Target, a HEPN domain-containing protein from Thermoprotei (possibly one domain of it): MIREEALDWLEGALVDLNEAKEAFKRGSYHLAVFLSHQAVEKALKAYIIGFKRVRPPRSHDLLELLHVAGLELEVSDVELLTELSPYYVIARYPNAGLRKPWREIAEGTARRFLSIAEKVVHLVKQMFNHSS

Starting antibody Fv, heavy and light chains: VH: EVQLVESGGGLVQPGGSLRLSCAASGFTYSNPSLTWVRQAPGKGLEWVSVIWGGGSTHYADSVKGRFTISRHNSKNTLFLQMNSLRAEDTAVYYCARVLGQGLFDVWGQGTTVTVSS VL: DIQMTQSPSSLSASVGDRVTITCRASQSIDNDLNWYQQKPGKAPKLLIFAASALNTGAPSRFSGSGSGTDFTLTISSLQPEDFATYYCQQDGSGGRATFGQGTKLEIK

Structure prediction before any mutation:
């Protein structure tokens, strides 16, 4: 059933979000950011299946998923998701001489990405609760 | 701290059945995603089955129809029911936590299954 | 299923050497590749996830690179504790993980 599949994706998003928080607490910022990305990806796929009733793209690109989902977010939140999207893969910062994002992720960066992941996951969760 | 402990391995005849358990502890949430991975003597790692936090399950083709992954309703205990066992099922069976799409970041110590006449 | 082929199957090297192990996927898996280390009688241990992200607690001499179909694990200066078997694993096929056959790294 479409609703059951959508709830499976949402549960996966909640699991990854909880593990992202635990990773952050112990200073595992690379894992925290990776799981923040995965939580958002899963939440958006849950929304696409449950509310748009179409197959989500096979993509880790959060902006592509957000576009398909049609979820309305603040401009600043979209900007954070733009920054988070490449952290699933090796990201290159074009202007800072940054070595490798996985090598040194600052606590503040991880905190910001965790915050946007929490916002998106809970927004989607509320949409499912409201529809029942 | 997350810990996984397997049990239930042993010696069994071909065609027999065995049930493996994995006791999961140290989680701050319910319904972790968990997997079984096996390793035949002197061989590499082979994924067997997964149960996702939402309850969805998947199986390797080599065990589909013979093995069933499940979870205890009130506890973080994972099971693998193995039926119609064959010699090629002889292996150390590990359980592991699954993050993301299939990242196995925490592993148990393994339990040994030997299928022999 | 996606087949993962590791090369070489085994490798002899000396402490201090730079070691490279490769992994090839039968089709593109983007960055959905993890590396594990396994010592005899022990469970595998996660070293690298998402092709290149070093797991917390793994030594900085380990690095991963690649995307698509071709991936590399590098040990910049081999230490005695690095003699083990290394496995790559894809997680880009919707929950159906597959492992490479392993690369055994032995002391020369």
């Amino acid at each position: 059933m479409i609703r059951e599949e959508a709830l499976d994706w949402l549960e996966g998003a909640l699991v990854d979000l909880n593990e992202a928080k635990e990773a952050f607490k112990r200073g595992s910022y690379h894992l925290a950011v990776f799981l923040s990305h995965q939580a958002v990806e899963k939440a958006l796929k849950a929304y696409i299946i449950g509310f748009k009733r179409v197959r989500p793209p096979r993509s880790h690109d959060l902006l592509e998923l957000l576009h398909v989902a049609g979820l309305e977010l603040e401009v600043s939140d979209v900007e954070l998701l733009t920054e988070l999207s490449p952290y699933y893969v090796i990201a290159r910062y074009p202007n800072a001489g940054l070595r490798k994002p996985w090598r040194e992720i600052a606590e503040g960066t991880a905190r910001r990405f965790l915050s946007i992941a929490e916002k998106v996951v809970h927004l989607v969760k509320q949409m499912f609760n409201h529809s029942s | 701290e997350v810990q996984l402990v397997e049990s239930g391995g042993g010696l069994v005849q071909p065609g027999g059945s065995l049930r493996l358990s994995c006791a999961a502890s140290g989680f701050t949430y319910s319904n972790p995603s968990l997997t079984w991975v096996r390793q035949a003597p002197g061989k590499g790692l082979e994924w067997v089955s997964v149960i996702w936090g939402g309850g969805s399950t998947h199986y390797a083709d080599s065990v589909k129809g013979r093995f069933t992954i499940s979870r205890h309703n009130s506890k973080n205990t994972l099971f693998l029911q193995m039926n119609s066992l064959r010699a090629e099922d002889t292996a150390v069976y590990y359980c592991a936590r699954v993050l993301g799409q299939g990242l196995f970041d925490v592993w148990g110590q393994g339990t040994t299954v030997t299928v022999s006449s | 299923d996606i087949q993962m082929t590791q090369s070489p199957s085994s490798l002899s090297a000396s402490v201090g050497d730079r070691v490279t192990i490769t992994c090839r996927a039968s089709q593109s898996i983007d960055n959905d590749l993890n590396w594990y280390q396994q010592k005899p009688g022990k469970a595998p241990k996660l070293l690298i996830f998402a092709a290149s992200a070093l797991n917390t607690g793994a030594p900085s001499r380990f690095s991963g690179s690649g995307s698509g179909t071709d991936f590399t694990l590098t040990i910049s200066s081999l230490q005695p504790e690095d003699f083990a078997t290394y496995y790559c694993q894809q997680d880009g096929s919707g929950g159906r993980a597959t492992f490479g056959q392993g690369t055994k790294l032995e002391i020369k």

The site is largely helical, with acidic residues (Asp8, Asp16, Glu19, Glu41) near Lys42 and a hydrophobic stretch (Leu31, Phe34, Leu35). Numbering is sequential along each chain, not by an antibody scheme. All structures and outcomes here are computed, not measured. Each mutant is compared with the reference, the best design so far, initially the starting Fv.

## Mutant 1

Problem: Heavy-chain Tyr29 lies against target Val15, Asn18 and Glu19, hydrogen-bonding to the last. Heavy-chain Gly100 bonds through its backbone to target Asp16 and Lys42, and heavy-chain Gln101 bonds to target Gln38 and Glu41. What follows from Tyr29 to Leu, Gly100 to Tyr and Gln101 to Tyr?

Solution: The mutant scores far below the reference and has no reliable pose. Lost hydrogen bonds or crowding could be responsible.

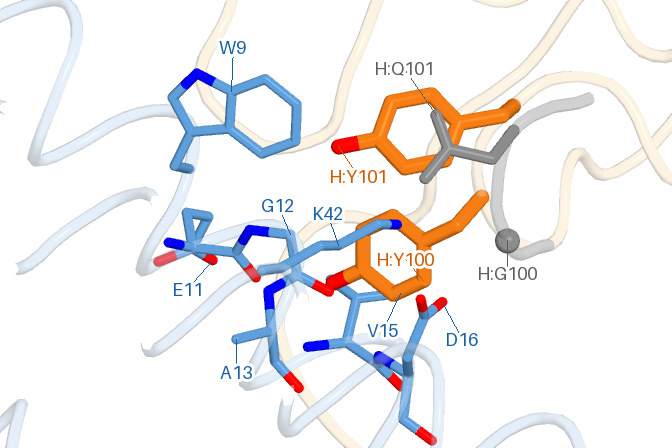
Heavy-chain Gly100 to Tyr and Gln101 to Tyr, overlaid on the reference pose near target Trp9, Asp16 and Lys42, with old side chains gray, new ones orange and target residues blue. Here and below, any dashes link polar atoms that lie close in one sampled model; the text follows the consensus of the predictions, so the two can differ.

## Mutant 2

Problem: Heavy-chain Gly54 grazes target Asp8 and Glu11, while heavy-chain Leu99 rests on target Glu19 and Leu35. How do Gly54 to Val and Leu99 to Ser fare?

Solution: They are computed to be strongly unfavorable, leaving the placement uncertain. Serine may forfeit hydrophobic packing, or valine may strain a glycine turn.

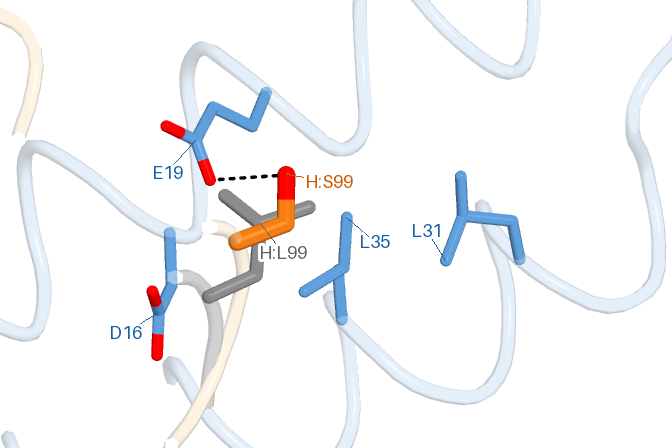
Heavy-chain Leu99 to Ser, with target Glu19, Leu31 and Leu35.

## Mutant 3

Problem: Heavy-chain Arg97 lies along target Glu19 and forms a salt bridge with it. What does Arg97 to Gly do?

Solution: A much weaker binder is expected, and no dependable pose emerges. This lone mutation shows that the arginine matters, probably through charge pairing and perhaps by supporting CDR-H3.

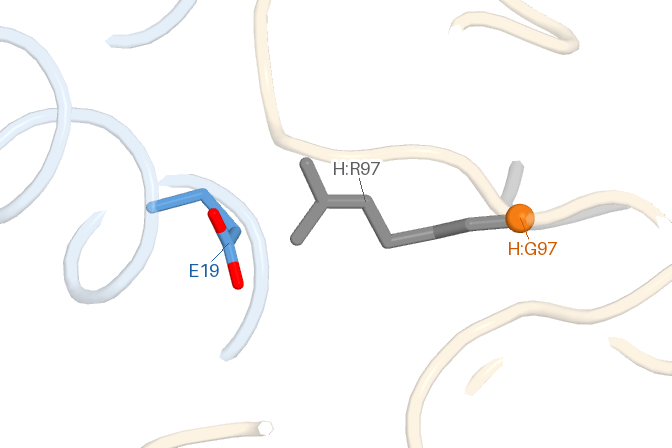
Heavy-chain Arg97 to Gly, overlaid on the reference pose beside target Glu19.

## Mutant 4

Problem: Light-chain Asp32 hydrogen-bonds to target His60 and Tyr88. What if Asp32 to Arg joins heavy-chain Arg97 to Tyr and Gly100 to Ala, at the positions facing target Glu19, Asp16 and Lys42?

Solution: The combination scores far below the reference, without a trustworthy pose. Tyrosine cannot keep the salt bridge, though any of the mutations may contribute.

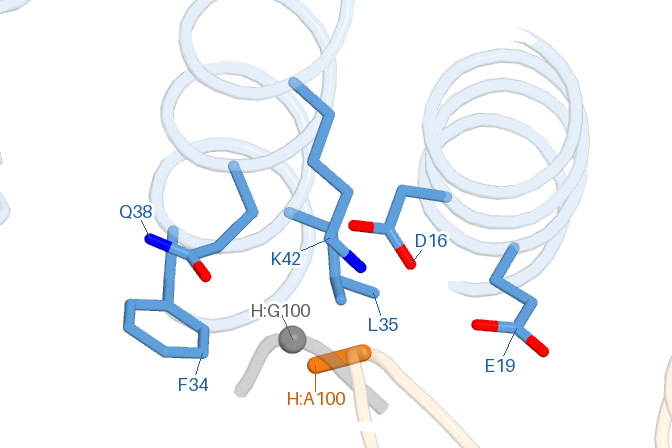
Heavy-chain Gly100 to Ala, with target Asp16, Gln38 and Lys42.

## Mutant 5

Problem: Light-chain Ser52 only brushes target Trp102. What comes of Ser52 to Ala?

Solution: The mutant scores about level with the reference, which stays. Alanine makes no lasting contact, and the hydroxyl appears dispensable.

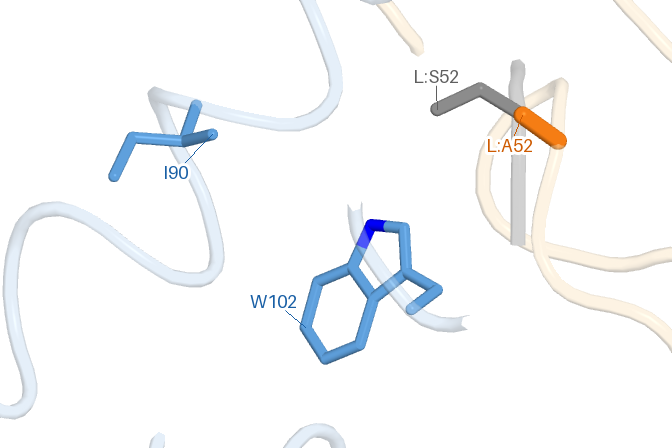
Light-chain Ser52 to Ala, near target Ile90 and Trp102.

## Mutant 6

Problem: Heavy-chain Asn31 skims target Glu11 and Val15, and heavy-chain Ser56 hydrogen-bonds to target Asp8. How does the Fv take Asn31 to Asp with Ser56 to Asp?

Solution: It is expected to be a far weaker binder, with no settled position. Both new carboxylates would face acidic residues, so repulsion is plausible.

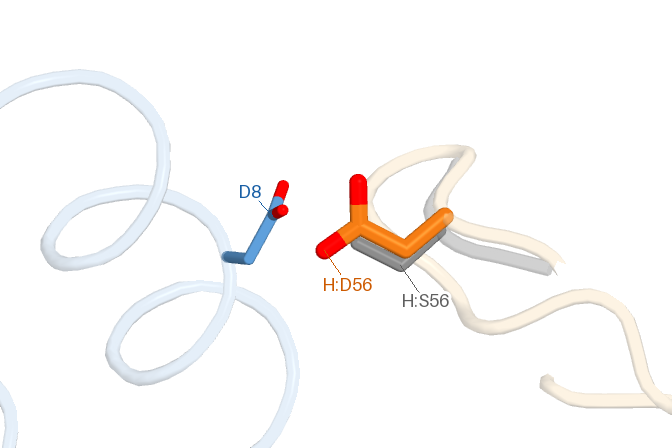
Heavy-chain Ser56 to Asp, overlaid on the reference pose beside target Asp8.

## Mutant 7

Problem: Heavy-chain Thr28 has no stable contact, while heavy-chain Asn31 and Gly54 sit lightly by target Glu11. What about Thr28 to Arg, Asn31 to Ile and Gly54 to Asn?

Solution: Together they are computed to be highly unfavorable, and the pose is unreliable. The sparse original contacts do not explain this.

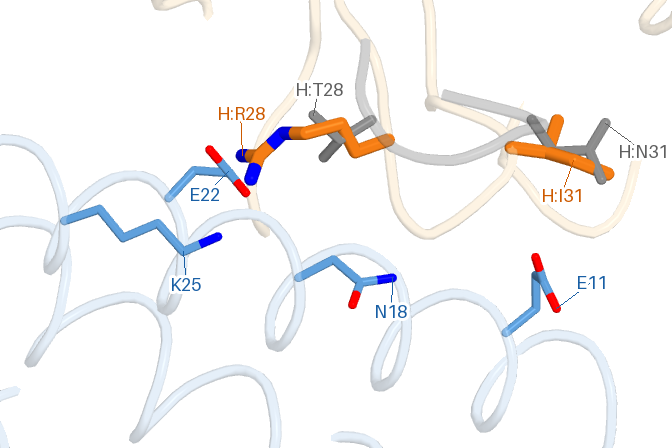
Heavy-chain Thr28 to Arg and Asn31 to Ile, overlaid on the reference pose near target Glu11, Asn18 and Glu22.

## Mutant 8

Problem: Heavy-chain Gly100 and Gln101 bond to target Asp16, Lys42, Gln38 and Glu41. Where do Gly100 to Thr and Gln101 to Glu lead?

Solution: The pair scores far below the reference, with no credible pose. Glutamate could repel Glu41, and position 100 may lack room for a side chain.

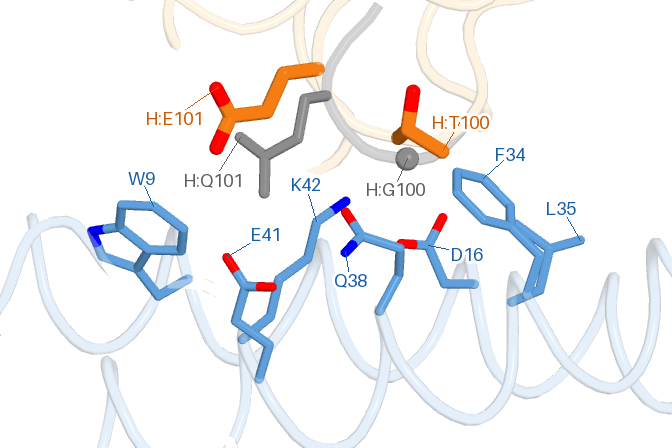
Heavy-chain Gly100 to Thr and Gln101 to Glu, overlaid on the reference pose near target Asp16, Glu41 and Lys42.

## Mutant 9

Problem: Light-chain Ser52 sits at the edge of target Trp102. What is the effect of Ser52 to Arg?

Solution: The change is computed to be roughly neutral and is not kept. Arginine reaches target Ala91 and bonds to its backbone, but immobilizing and desolvating a long side chain may cancel the gain.

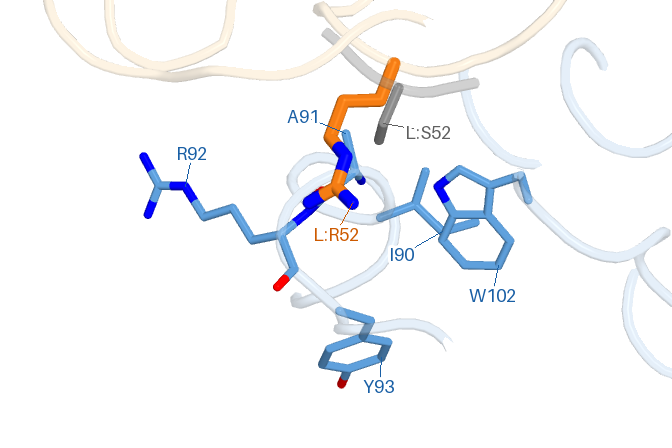
Light-chain Ser52 to Arg, with target Ala91, Arg92 and Trp102.

## Mutant 10

Problem: Heavy-chain Gly54 just meets target Asp8 and Glu11, and light-chain Leu54 just meets target Trp102. How do Gly54 to Gln and Leu54 to Met compare?

Solution: A much weaker binder is expected, its placement unresolved. Every Gly54 replacement so far accompanies a large drop, suggesting the turn needs glycine, though none is tested alone.

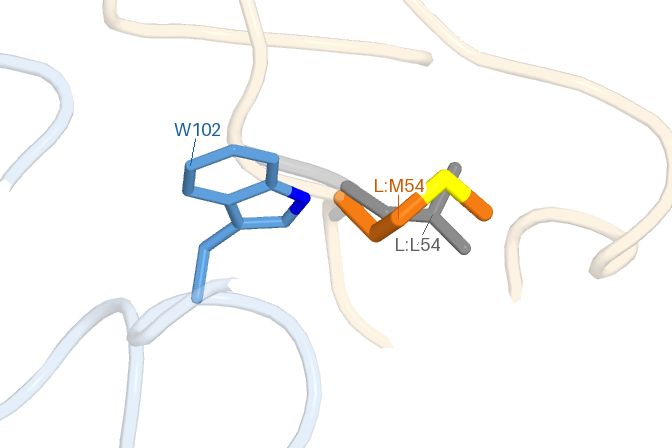
Light-chain Leu54 to Met, overlaid on the reference pose beside target Trp102.

## Mutant 11

Problem: In the light chain, Ala50 contacts target Phe34, Ala53 contacts target Trp102, and Ser52 brushes that tryptophan. What happens with Ala50 to Ile, Ser52 to Ala and Ala53 to Ile?

Solution: The mutant scores above the reference and replaces it, carrying all three mutations forward. Ile50 packs against target Phe34, Tyr88 and Trp102, Ile53 meets target His30 and Trp102, and Ala52 makes no lasting contact. Better coverage of aromatic surface may help, but neither isoleucine is isolated here.

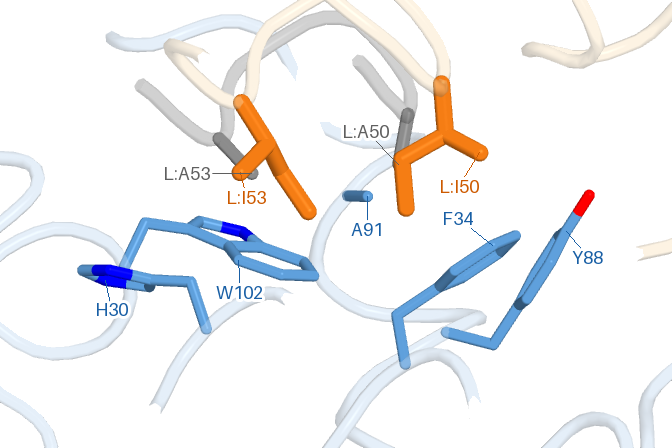
Light-chain Ala50 to Ile and Ala53 to Ile, with target His30, Phe34, Tyr88 and Trp102.

## Mutant 12

Problem: Light-chain Ile50 nestles among target Phe34, Tyr88 and Trp102. What does Ile50 to Tyr bring?

Solution: It is computed to be very unfavorable. Tyrosine keeps Phe34 and Tyr88 but loses Trp102, and heavy-chain Asn31 stops packing against target Glu11. The ring may be too large, shifting the Fv.

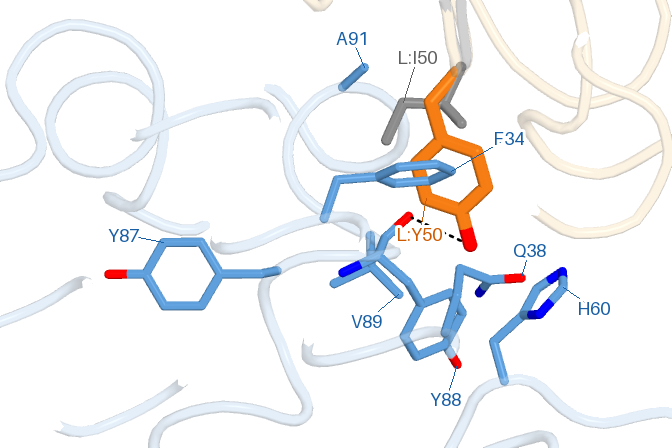
Light-chain Ile50 to Tyr, with target Phe34, His60 and Tyr88.

## Mutant 13

Problem: Heavy-chain Tyr29 covers target Val15, Asn18 and Glu19 in the starting pose, where heavy-chain Gly54 borders target Asp8. How do Tyr29 to Lys and Gly54 to Asn perform?

Solution: They score far below the reference, and no convincing pose appears. Lysine could pair with Glu19 but lacks the ring's broad face; losing the glycine may also hurt.

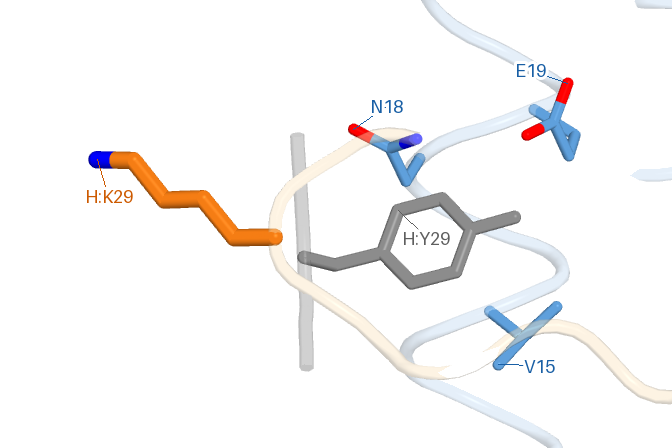
Heavy-chain Tyr29 to Lys, with target Val15, Asn18 and Glu19.

## Mutant 14

Problem: Light-chain Ile53 leans on target His30 and Trp102. What results from Ile53 to Gly?

Solution: This mutant is expected to be a stronger binder and becomes the reference. Glycine makes no steady contact, and light-chain Asn31 loses its bond to the target Tyr88 backbone. Contacts do not explain the gain; the loop may simply settle more easily.

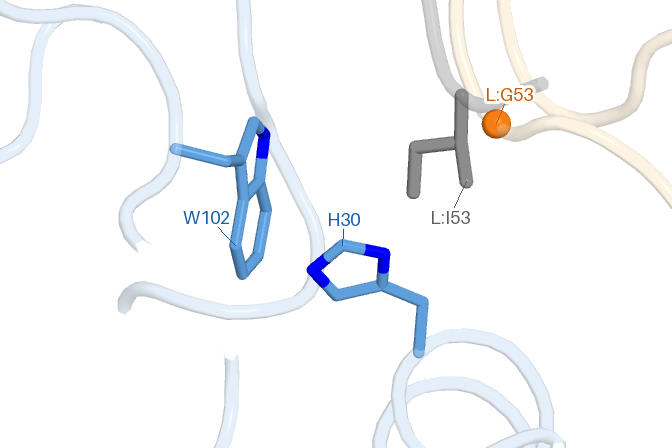
Light-chain Ile53 to Gly, with target His30 and Trp102.

## Mutant 15

Problem: Heavy-chain Ser56 bonds to target Asp8 through both backbone and side chain. How does Ser56 to Lys fare?

Solution: It scores far below the reference. Lysine hardly reaches Asp8, which also loses packing from heavy-chain Trp52 and backbone bonds from heavy-chain Gly54 and Gly55. The loop apparently needs a small hydrogen-bond donor more than an opposite charge.

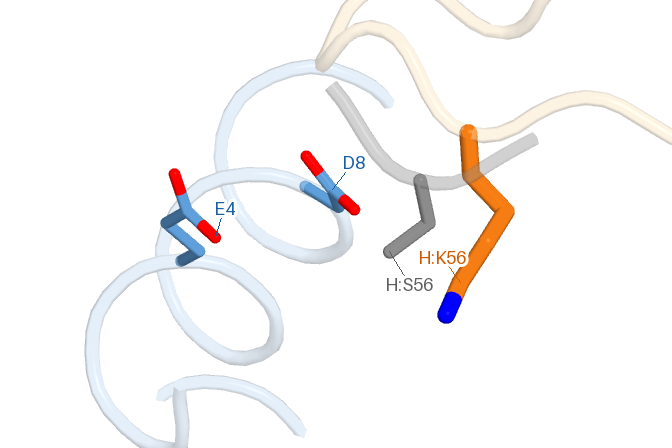
Heavy-chain Ser56 to Lys, with target Glu4 and Asp8.

## Mutant 16

Problem: Heavy-chain Trp52 presses on target Asp8, while light-chain Gly94 has no regular partner. What do Trp52 to Leu and Gly94 to Tyr yield?

Solution: The pair is computed to be favorable, and both enter the reference. Leu52 still contacts Asp8. Tyr94 lies against target Trp9 and Lys42, bonding to the lysine, and light-chain Asp32 gains a bond to target His60. The added surface plausibly helps, though the mutations' shares are unknown.

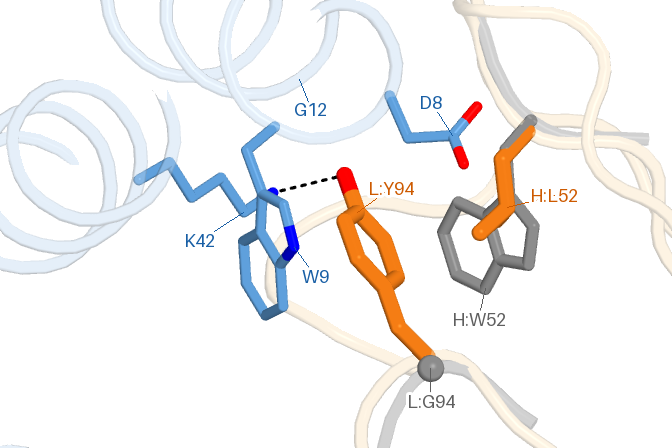
Light-chain Gly94 to Tyr and heavy-chain Trp52 to Leu, with target Asp8, Trp9 and Lys42.

## Mutant 17

Problem: In the light chain, Asp32 bonds to target His60 and Tyr88, Leu54 grazes target His30, and Thr56 bonds to target Ser28. What about Asp32 to Lys, Leu54 to Gly and Thr56 to Phe?

Solution: A weaker binder is expected, so the reference stands. Lys32 keeps only His60, Gly54 skims target His30 and Trp102, and Phe56 trades Ser28 for target Leu31. Light-chain Asn31 and Asn55 gain contacts, but light-chain Tyr94 loses its Lys42 bond and heavy-chain Tyr29 its Glu19 packing. The losses seem to dominate.

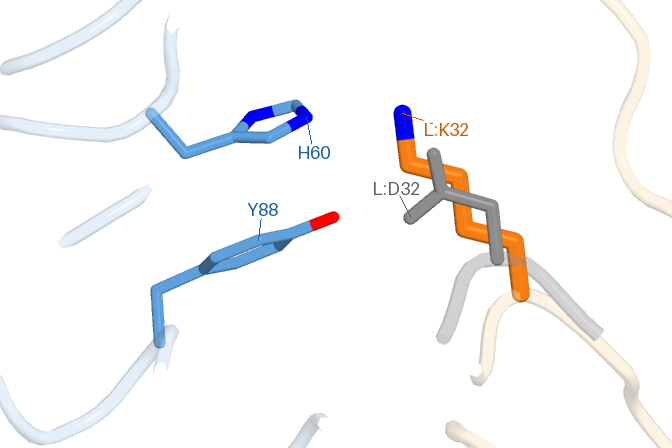
Light-chain Asp32 to Lys, with target His60 and Tyr88.

## What the target wants

Mutant 16 is the overall best, scoring far above the start with a confidently predicted interface. It carries heavy-chain Leu52 and light-chain Ile50, Ala52, Gly53 and Tyr94.

Final sequence: VH: EVQLVESGGGLVQPGGSLRLSCAASGFTYSNPSLTWVRQAPGKGLEWVSVILGGGSTHYADSVKGRFTISRHNSKNTLFLQMNSLRAEDTAVYYCARVLGQGLFDVWGQGTTVTVSS VL: DIQMTQSPSSLSASVGDRVTITCRASQSIDNDLNWYQQKPGKAPKLLIFIAAGLNTGAPSRFSGSGSGTDFTLTISSLQPEDFATYYCQQDGSYGRATFGQGTKLEIK

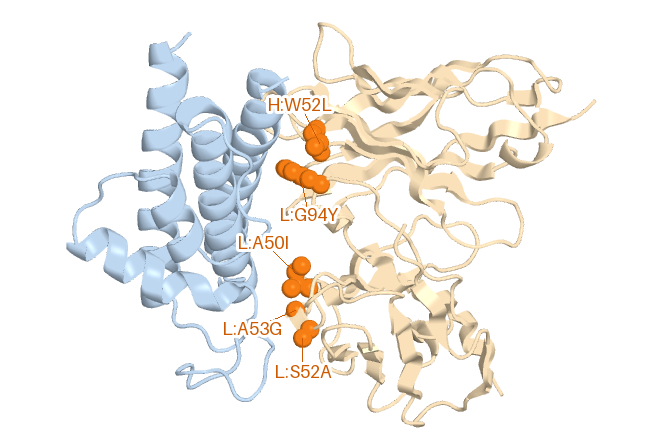
The final complex, with the target pale blue, the binder pale orange and side chains differing from the start as orange spheres.

In the heavy chain, the predictions favor positively charged Arg97 at target Glu19 and small, polar Ser56 at target Asp8. Tested only in combinations, but apparently worth preserving, are aromatic Tyr29, hydrophobic Leu99, and Gly54, Gly100 and Gln101 with their hydrogen bonds.

In the light chain, they favor medium-sized, aliphatic Ile50 beside Phe49 on target Phe34, and glycine over isoleucine at 53, while position 52 is tolerant. The best model also places Tyr94 against target Trp9 and Lys42 and keeps the polar contacts of Asp32 and Thr56.

The predictions discourage tyrosine at light-chain 50, lysine at heavy-chain 56 and removal of heavy-chain Arg97. More tentatively, they argue against replacing heavy-chain Gly54 or Gly100 and against new carboxylates facing the target's acidic residues.